An aspartate on a helix of the target, a hemerythrin-like metal-binding protein from Nitrospirota, stood out in the site studied here, its acidic side chain lying directly beside an isoleucine and close to a pair of glycines. The binder was a nanobody of 117 residues. All structures and effects described below came from a structural model and remain plausible but untested predictions.

Target sequence: MIQWDDSLSTGVKEIDDQHKEIIARINKLVSMTDKEKEVELDKTLRFLGGYVIDHFNHEEEYMIKYQYPEYDEHKGEHIKFLKSYSSLKKLFDSEGSSSLIINATEKQAVEWLVKHIQQIDKKMAFFLKSRMKKA

Starting nanobody sequence: DVQLVESGGGVVQPGGSLRLSCVASGYDFIYLIVGWYRQAPGKEREKVAHISNIGRTDYADSAKGRFTISRDESKNTVYLQMNSLRPEDTAAYYCRADDRVEEVDYWGQGTLVTVSS

Here is the predicted structure of the unmutated complex.
Amino acid sequence: MIQWDDSLSTGVKEIDDQHKEIIARINKLVSMTDKEKEVELDKTLRFLGGYVIDHFNHEEEYMIKYQYPEYDEHKGEHIKFLKSYSSLKKLFDSEGSSSLIINATEKQAVEWLVKHIQQIDKKMAFFLKSRMKKA
Amino acid sequence: DVQLVESGGGVVQPGGSLRLSCVASGYDFIYLIVGWYRQAPGKEREKVAHISNIGRTDYADSAKGRFTISRDESKNTVYLQMNSLRPEDTAAYYCRADDRVEEVDYWGQGTLVTVSS
Repeated sequence: MIQWDDSLSTGVKEIDDQHKEIIARINKLVSMTDKEKEVELDKTLRFLGGYVIDHFNHEEEYMIKYQYPEYDEHKGEHIKFLKSYSSLKKLFDSEGSSSLIINATEKQAVEWLVKHIQQIDKKMAFFLKSRMKKA
Repeated sequence: DVQLVESGGGVVQPGGSLRLSCVASGYDFIYLIVGWYRQAPGKEREKVAHISNIGRTDYADSAKGRFTISRDESKNTVYLQMNSLRPEDTAAYYCRADDRVEEVDYWGQGTLVTVSS
């Protein structure tokens, strides 16, 4: 379970709001009971994936608008995550819900998100804040 | 893989309306970002509108106020409602889907819109 604190803040309100939404959806996934998973796991995974895709596209729009020099590297990190997530989702679709698949999905999402925010998104947001003030 | 089929084009008088449809198949629609593009003879293909996989829309200046993009998850379909059509809207209209997961773009075959008096 991920709890929001100031160490996760990028200082860009729209980005932080989207990160909070993604965290909430990851926390819902992590907190589901086995009974809830039987009924709602597929929908929960689809919505999480959809929100993550939308968020990454939104960050990339900002990076293009403000000419972020490390755009290609940052986009590359987004694509790596999406490919990993898609692979786990495909495995779930073909083999159904199992503790191993669910745990791998949760662990990868949690670990990747925290690292990405702290290391990559904050670097981007520092650049964006400078350019957004001048605009 | 992903297939996109456009429909709804035709010939219409200035001031008229058309609704274009783009049906996507072969992939999970919620992961697709879908847009409409157009190409008039002798011109480059240009964006008209797009809609994100969760419903956020964006329009070219030429389309704002006249065109509306929408999506229907139950039918795997994206619509472009075109109102107040002008002769300069005459073009082949193409549906494009951006699959971020597979890193590929898909294009439909196009549907022709002709606006003439």

Residues were numbered sequentially along each chain, without an antibody numbering scheme. Each round was built on and compared with the best design so far, called the reference. Substituted residues always belonged to the binder.

The first round put isoleucine in place of Tyr31, a CDR1 residue that rested on the target's Gly49 and Ile53. Under this substitution, predicted binding was essentially unaffected, and the reference stood. Ile31 touched only target Ile53, which suggested that the tyrosine ring had added little.

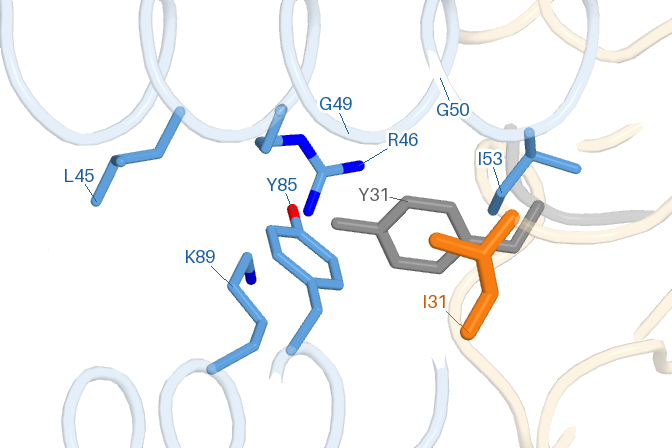
Isoleucine in place of Tyr31 near target Gly49 and Ile53, with the old side chain gray, the new one orange and target residues blue. Here and below, any dashes link polar atoms that lie close in one sampled model; the description keeps to bonds found in a majority of the models.

The second round combined asparagine in place of Ile30, which lay against target Arg46 and Phe47, with lysine in place of CDR2's Ser52, which hydrogen-bonded to target Asp54. The computed verdict was roughly unchanged binding, and neither was kept. Asn30 touched only Arg46, while Lys52 formed a salt bridge with target Glu61. Binder Arg56 lost its bridge to Asp54, so gains and losses may have cancelled.

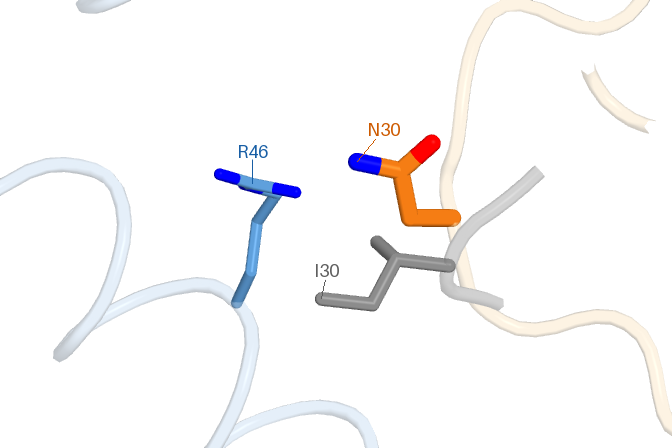
Asparagine in place of Ile30 beside target Arg46, with the old binder laid onto the new pose.

The third round placed alanine at Ile33, which touched target Asn57, and tyrosine at Arg100, a CDR3 residue that hydrogen-bonded to Asn57, paired with target Glu60 and leaned on target Leu82. Modelled binding held about level, leaving the reference unchanged. Tyr100 spread across the target from Ile53 to Leu82 and hydrogen-bonded to Glu60, but Ala33 made no stable contact. The ring's extra packing perhaps only repaid what was lost.

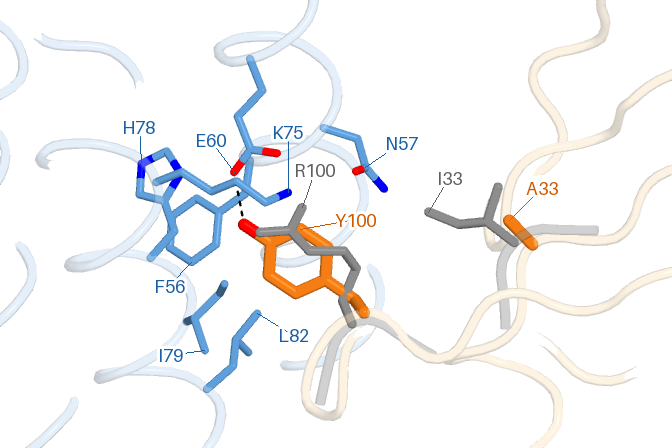
Tyrosine in place of Arg100 and alanine in place of Ile33, with target Asn57, Glu60 and Leu82.

The fourth round tried leucine in place of Tyr31, over target Gly49 and Ile53. Predicted binding was much the same, and tyrosine stayed. Leu31 preserved those contacts and reached target Tyr85, although binder Asn53 lost its hydrogen bond to the backbone of target Gly50. Aliphatic side chains evidently could stand in for tyrosine.

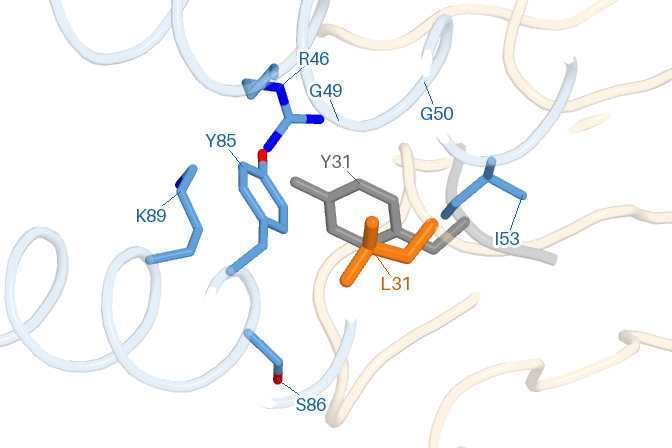
Leucine in place of Tyr31, with target Gly49, Ile53 and Tyr85.

The fifth round introduced leucine in place of Asp28, the salt-bridge partner of target Arg46, and asparagine in place of Ile54, which sat on target Tyr51 and Asp54. The verdict was reduced predicted binding, and the pair was discarded. The model could not place this binder reliably. Losing the charge pair, the hydrophobic packing or both may have been responsible.

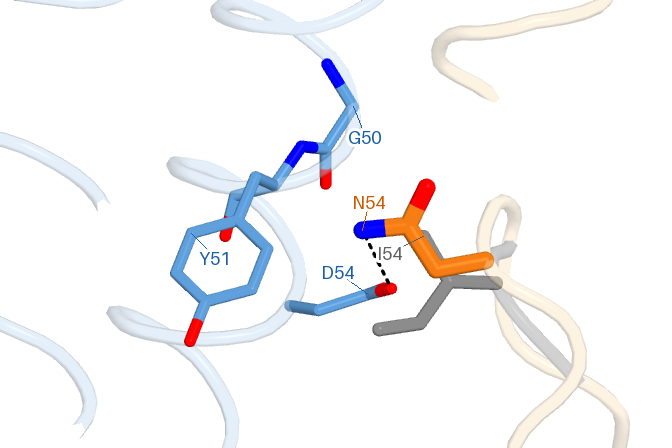
Asparagine in place of Ile54, with target Gly50, Tyr51 and Asp54.

The sixth round tested lysine in place of Arg56, a CDR2 residue that formed a salt bridge with target Asp54 and a hydrogen bond with target His58. Binding was predicted to hold, and arginine was retained. Lys56 kept the bridge but left His58, implying that contact with the histidine was dispensable.

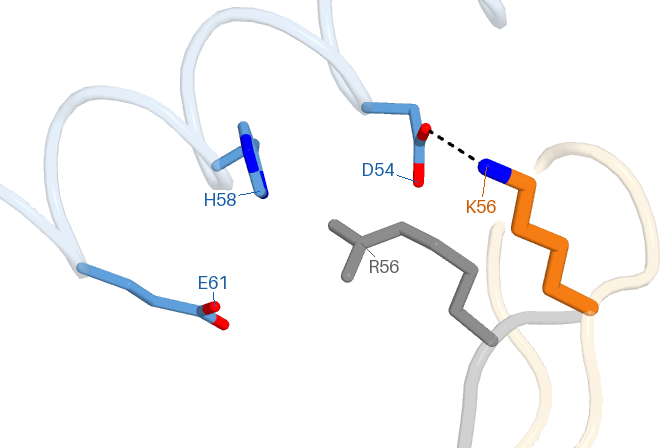
Lysine in place of Arg56, with target Asp54, His58 and Glu61.

The seventh round put histidine in place of that same Arg56 and tryptophan in place of Glu103, which touched target Ile79 from CDR3. Under these substitutions predicted binding was worse, and the reference remained. No dependable pose emerged. A short, largely neutral histidine would pair poorly with Asp54, though the bulky tryptophan could equally have been at fault.

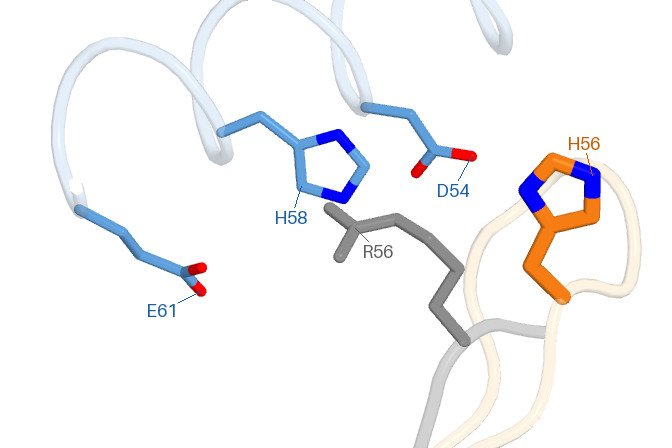
Histidine in place of Arg56, with target Asp54, His58 and Glu61.

The eighth round combined tryptophan in place of Tyr31, on target Gly49 and Ile53, with phenylalanine in place of Asn53, which touched Ile53 and hydrogen-bonded to the backbone of target Gly50. The computed verdict was improved binding, and this design became the reference. Trp31 spanned the target's Ile53, Tyr85, Ser86 and Lys89, while Phe53 lay on its Arg46 and Gly50. Broad rings suit the flat surface at a glycine and the aliphatic stems of long side chains, so either substitution could have contributed.

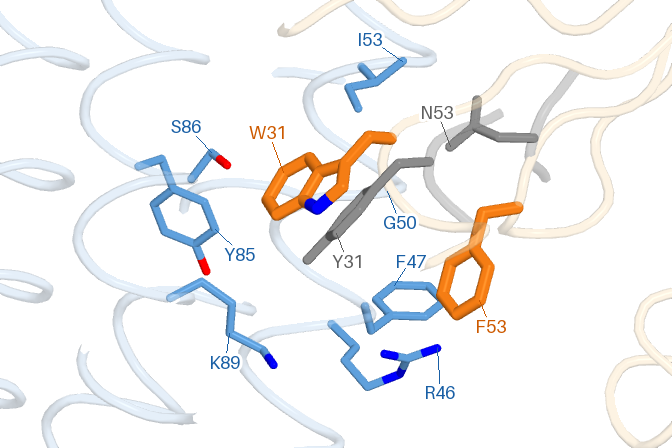
Tryptophan in place of Tyr31 and phenylalanine in place of Asn53, with target Arg46, Gly50, Ile53, Tyr85 and Lys89.

The ninth round placed glutamine at Glu103, which by then touched target Ile79 and formed a salt bridge with target Lys83. Modelled binding improved, and the substitution was carried forward. Gln103 stayed on Ile79 and hydrogen-bonded to target Lys75, which binder Arg100 now also approached. The contacts did not clearly explain the gain, although a neutral amide may be easier to bury beside isoleucine than a carboxylate.

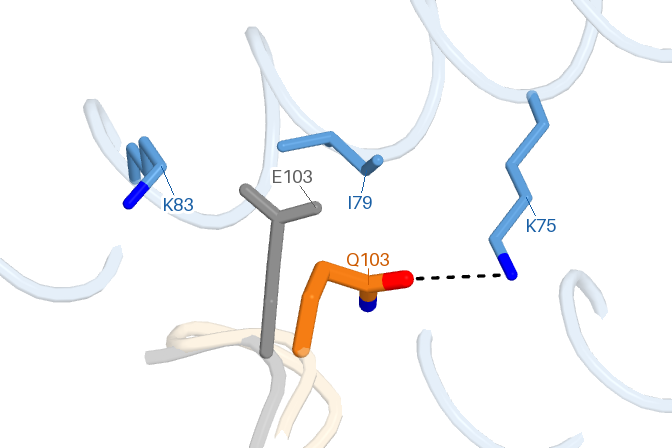
Glutamine in place of Glu103, with target Lys75, Ile79 and Lys83.

The tenth round tried glutamate in place of Ile30, then resting on target Arg46 and Gly49. Predicted binding was worse, so isoleucine stayed. Glu30 formed salt bridges with the target's Arg46 and Lys89 but came near its Asp93, and binder Ile33 and Arg100 slipped off target Ile53. Repulsion and lost packing probably outweighed the new charge pairs.

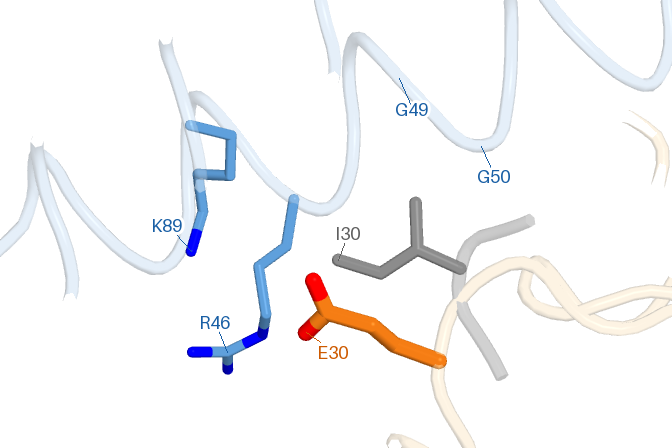
Glutamate in place of Ile30, with target Arg46, Gly49 and Lys89.

The eleventh round put arginine in place of Trp31, which covered target Ile53, Tyr85, Ser86 and Lys89. The verdict was sharply reduced predicted binding, and tryptophan was retained. Arg31 hydrogen-bonded to Ser86 but abandoned the packing and brought its positive charge near target Lys90. This patch apparently needed a hydrophobic partner.

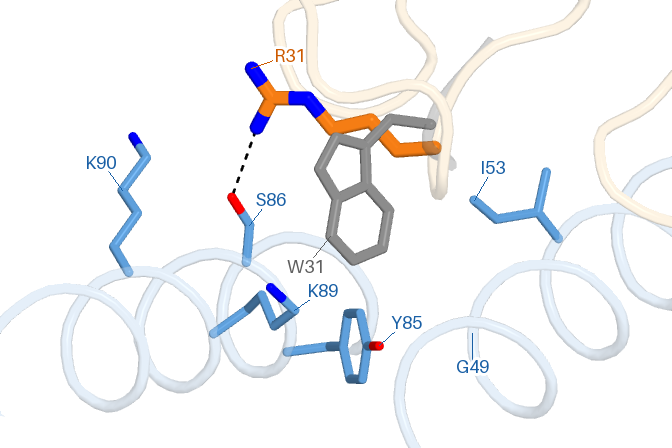
Arginine in place of Trp31, with target Ile53, Tyr85, Ser86, Lys89 and Lys90.

The twelfth round tested glutamine in place of Arg100, which touched target Ile53 and paired with target Glu60 while lying close to target Lys75. Binding was predicted to improve, making this the new reference. Gln100 kept Ile53 and hydrogen-bonded to target Asn57. That bond, with relief of the repulsion from Lys75, plausibly outweighed the salt bridges lost here and at binder Arg56.

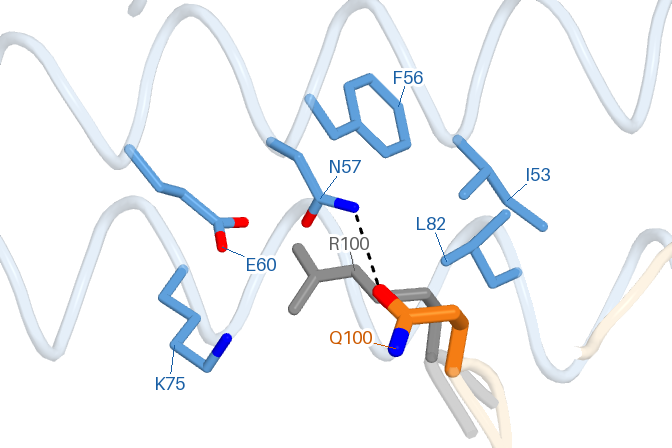
Glutamine in place of Arg100, with target Ile53, Asn57, Glu60 and Lys75.

The thirteenth round combined tryptophan in place of Ile30, which touched target Arg46, Gly49 and Lys89, with lysine in place of Arg56, now resting on target Asp54 and paired with target Glu61. Under this pair modelled binding was worse, and neither was kept. Trp30 reached target Tyr85, but binder Trp31 lost target Ile53, Tyr85 and Lys89, as though the adjacent rings competed. Lys56 also lacked the bridge to Glu61, so the cause remained uncertain.

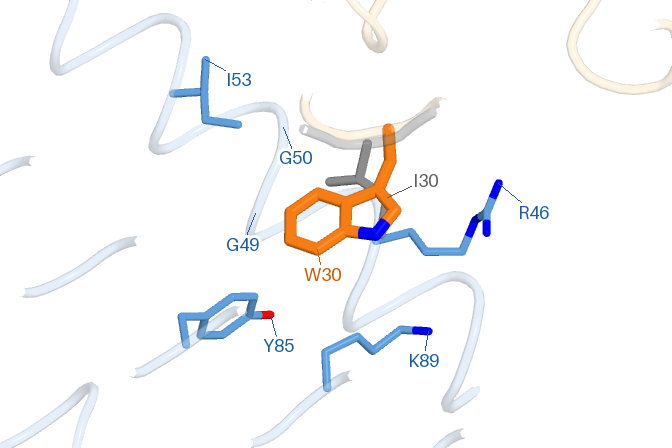
Tryptophan in place of Ile30, with target Arg46, Gly49, Tyr85 and Lys89.

The fourteenth round placed phenylalanine at Gln100, which touched target Ile53 and hydrogen-bonded to target Asn57. The computed verdict was reduced binding, and glutamine stayed. Phe100 lay against the same residues without the hydrogen bond, and binder Ile30 lost target Gly49 and Lys89. Packing alone seemed a poor replacement for the polar pairing.

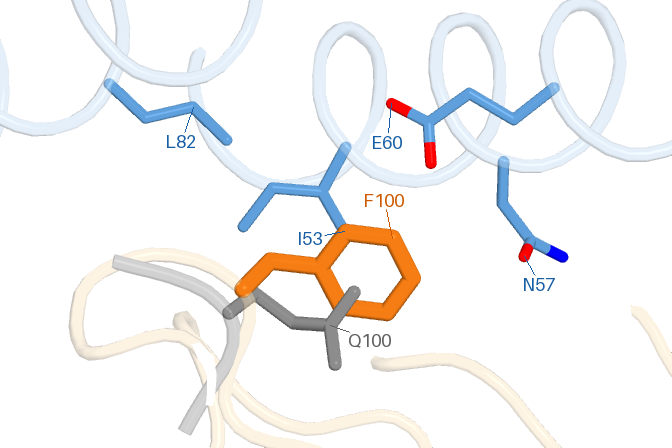
Phenylalanine in place of Gln100, with target Ile53 and Asn57.

The fifteenth round tried valine in place of Ile54, which lay on target Phe47, Gly50, Tyr51 and Asp54. Predicted binding held, and the reference was unchanged. Val54 made the same contacts, suggesting that a smaller branched side chain sufficed.

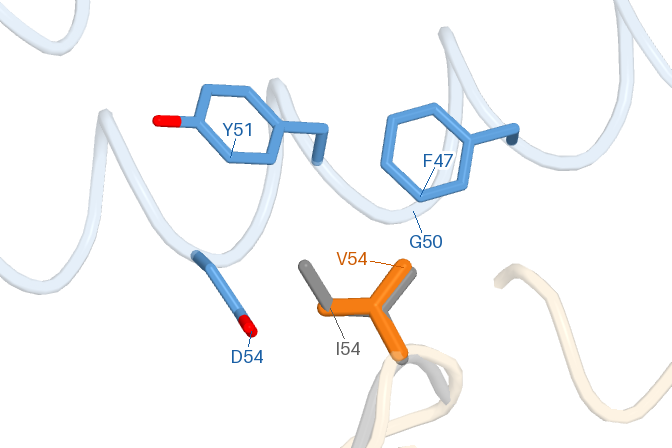
Valine in place of Ile54, with target Phe47, Gly50, Tyr51 and Asp54.

The best design was therefore that of the twelfth round, carrying Trp31, Phe53, Gln100 and Gln103. Its interface was modelled with confidence, and its predicted binding was far better than that of the starting nanobody.

Final sequence: DVQLVESGGGVVQPGGSLRLSCVASGYDFIWLIVGWYRQAPGKEREKVAHISFIGRTDYADSAKGRFTISRDESKNTVYLQMNSLRPEDTAAYYCRADDQVEQVDYWGQGTLVTVSS

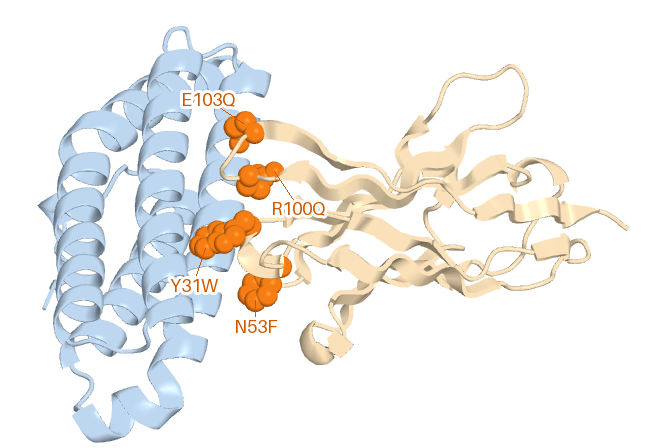
The final complex, with the target pale blue, the binder pale orange and side chains that differ from the start as orange spheres.

Overall, the predictions favored hydrophobic cover around the target's glycines and Ile53. On the binder, this meant tryptophan at position 31 reaching toward target Tyr85, adopted together with phenylalanine at 53, and flanked by isoleucine at 30 and isoleucine or valine at 54. In CDR3 they favored neutral amides at 100 and 103, facing target Asn57 and Lys75. Binder Asp28 opposite target Arg46, and Ser52 and a basic residue at 56 beside target Asp54, were retained, though their necessity was never tested in isolation. The predictions disfavored arginine at 31 most strongly, and also glutamate at 30, phenylalanine at 100 and possibly a second tryptophan beside Trp31. Because this surface mixed acids and bases closely, a salt bridge appeared to be a poor bargain when it also brought like charges together.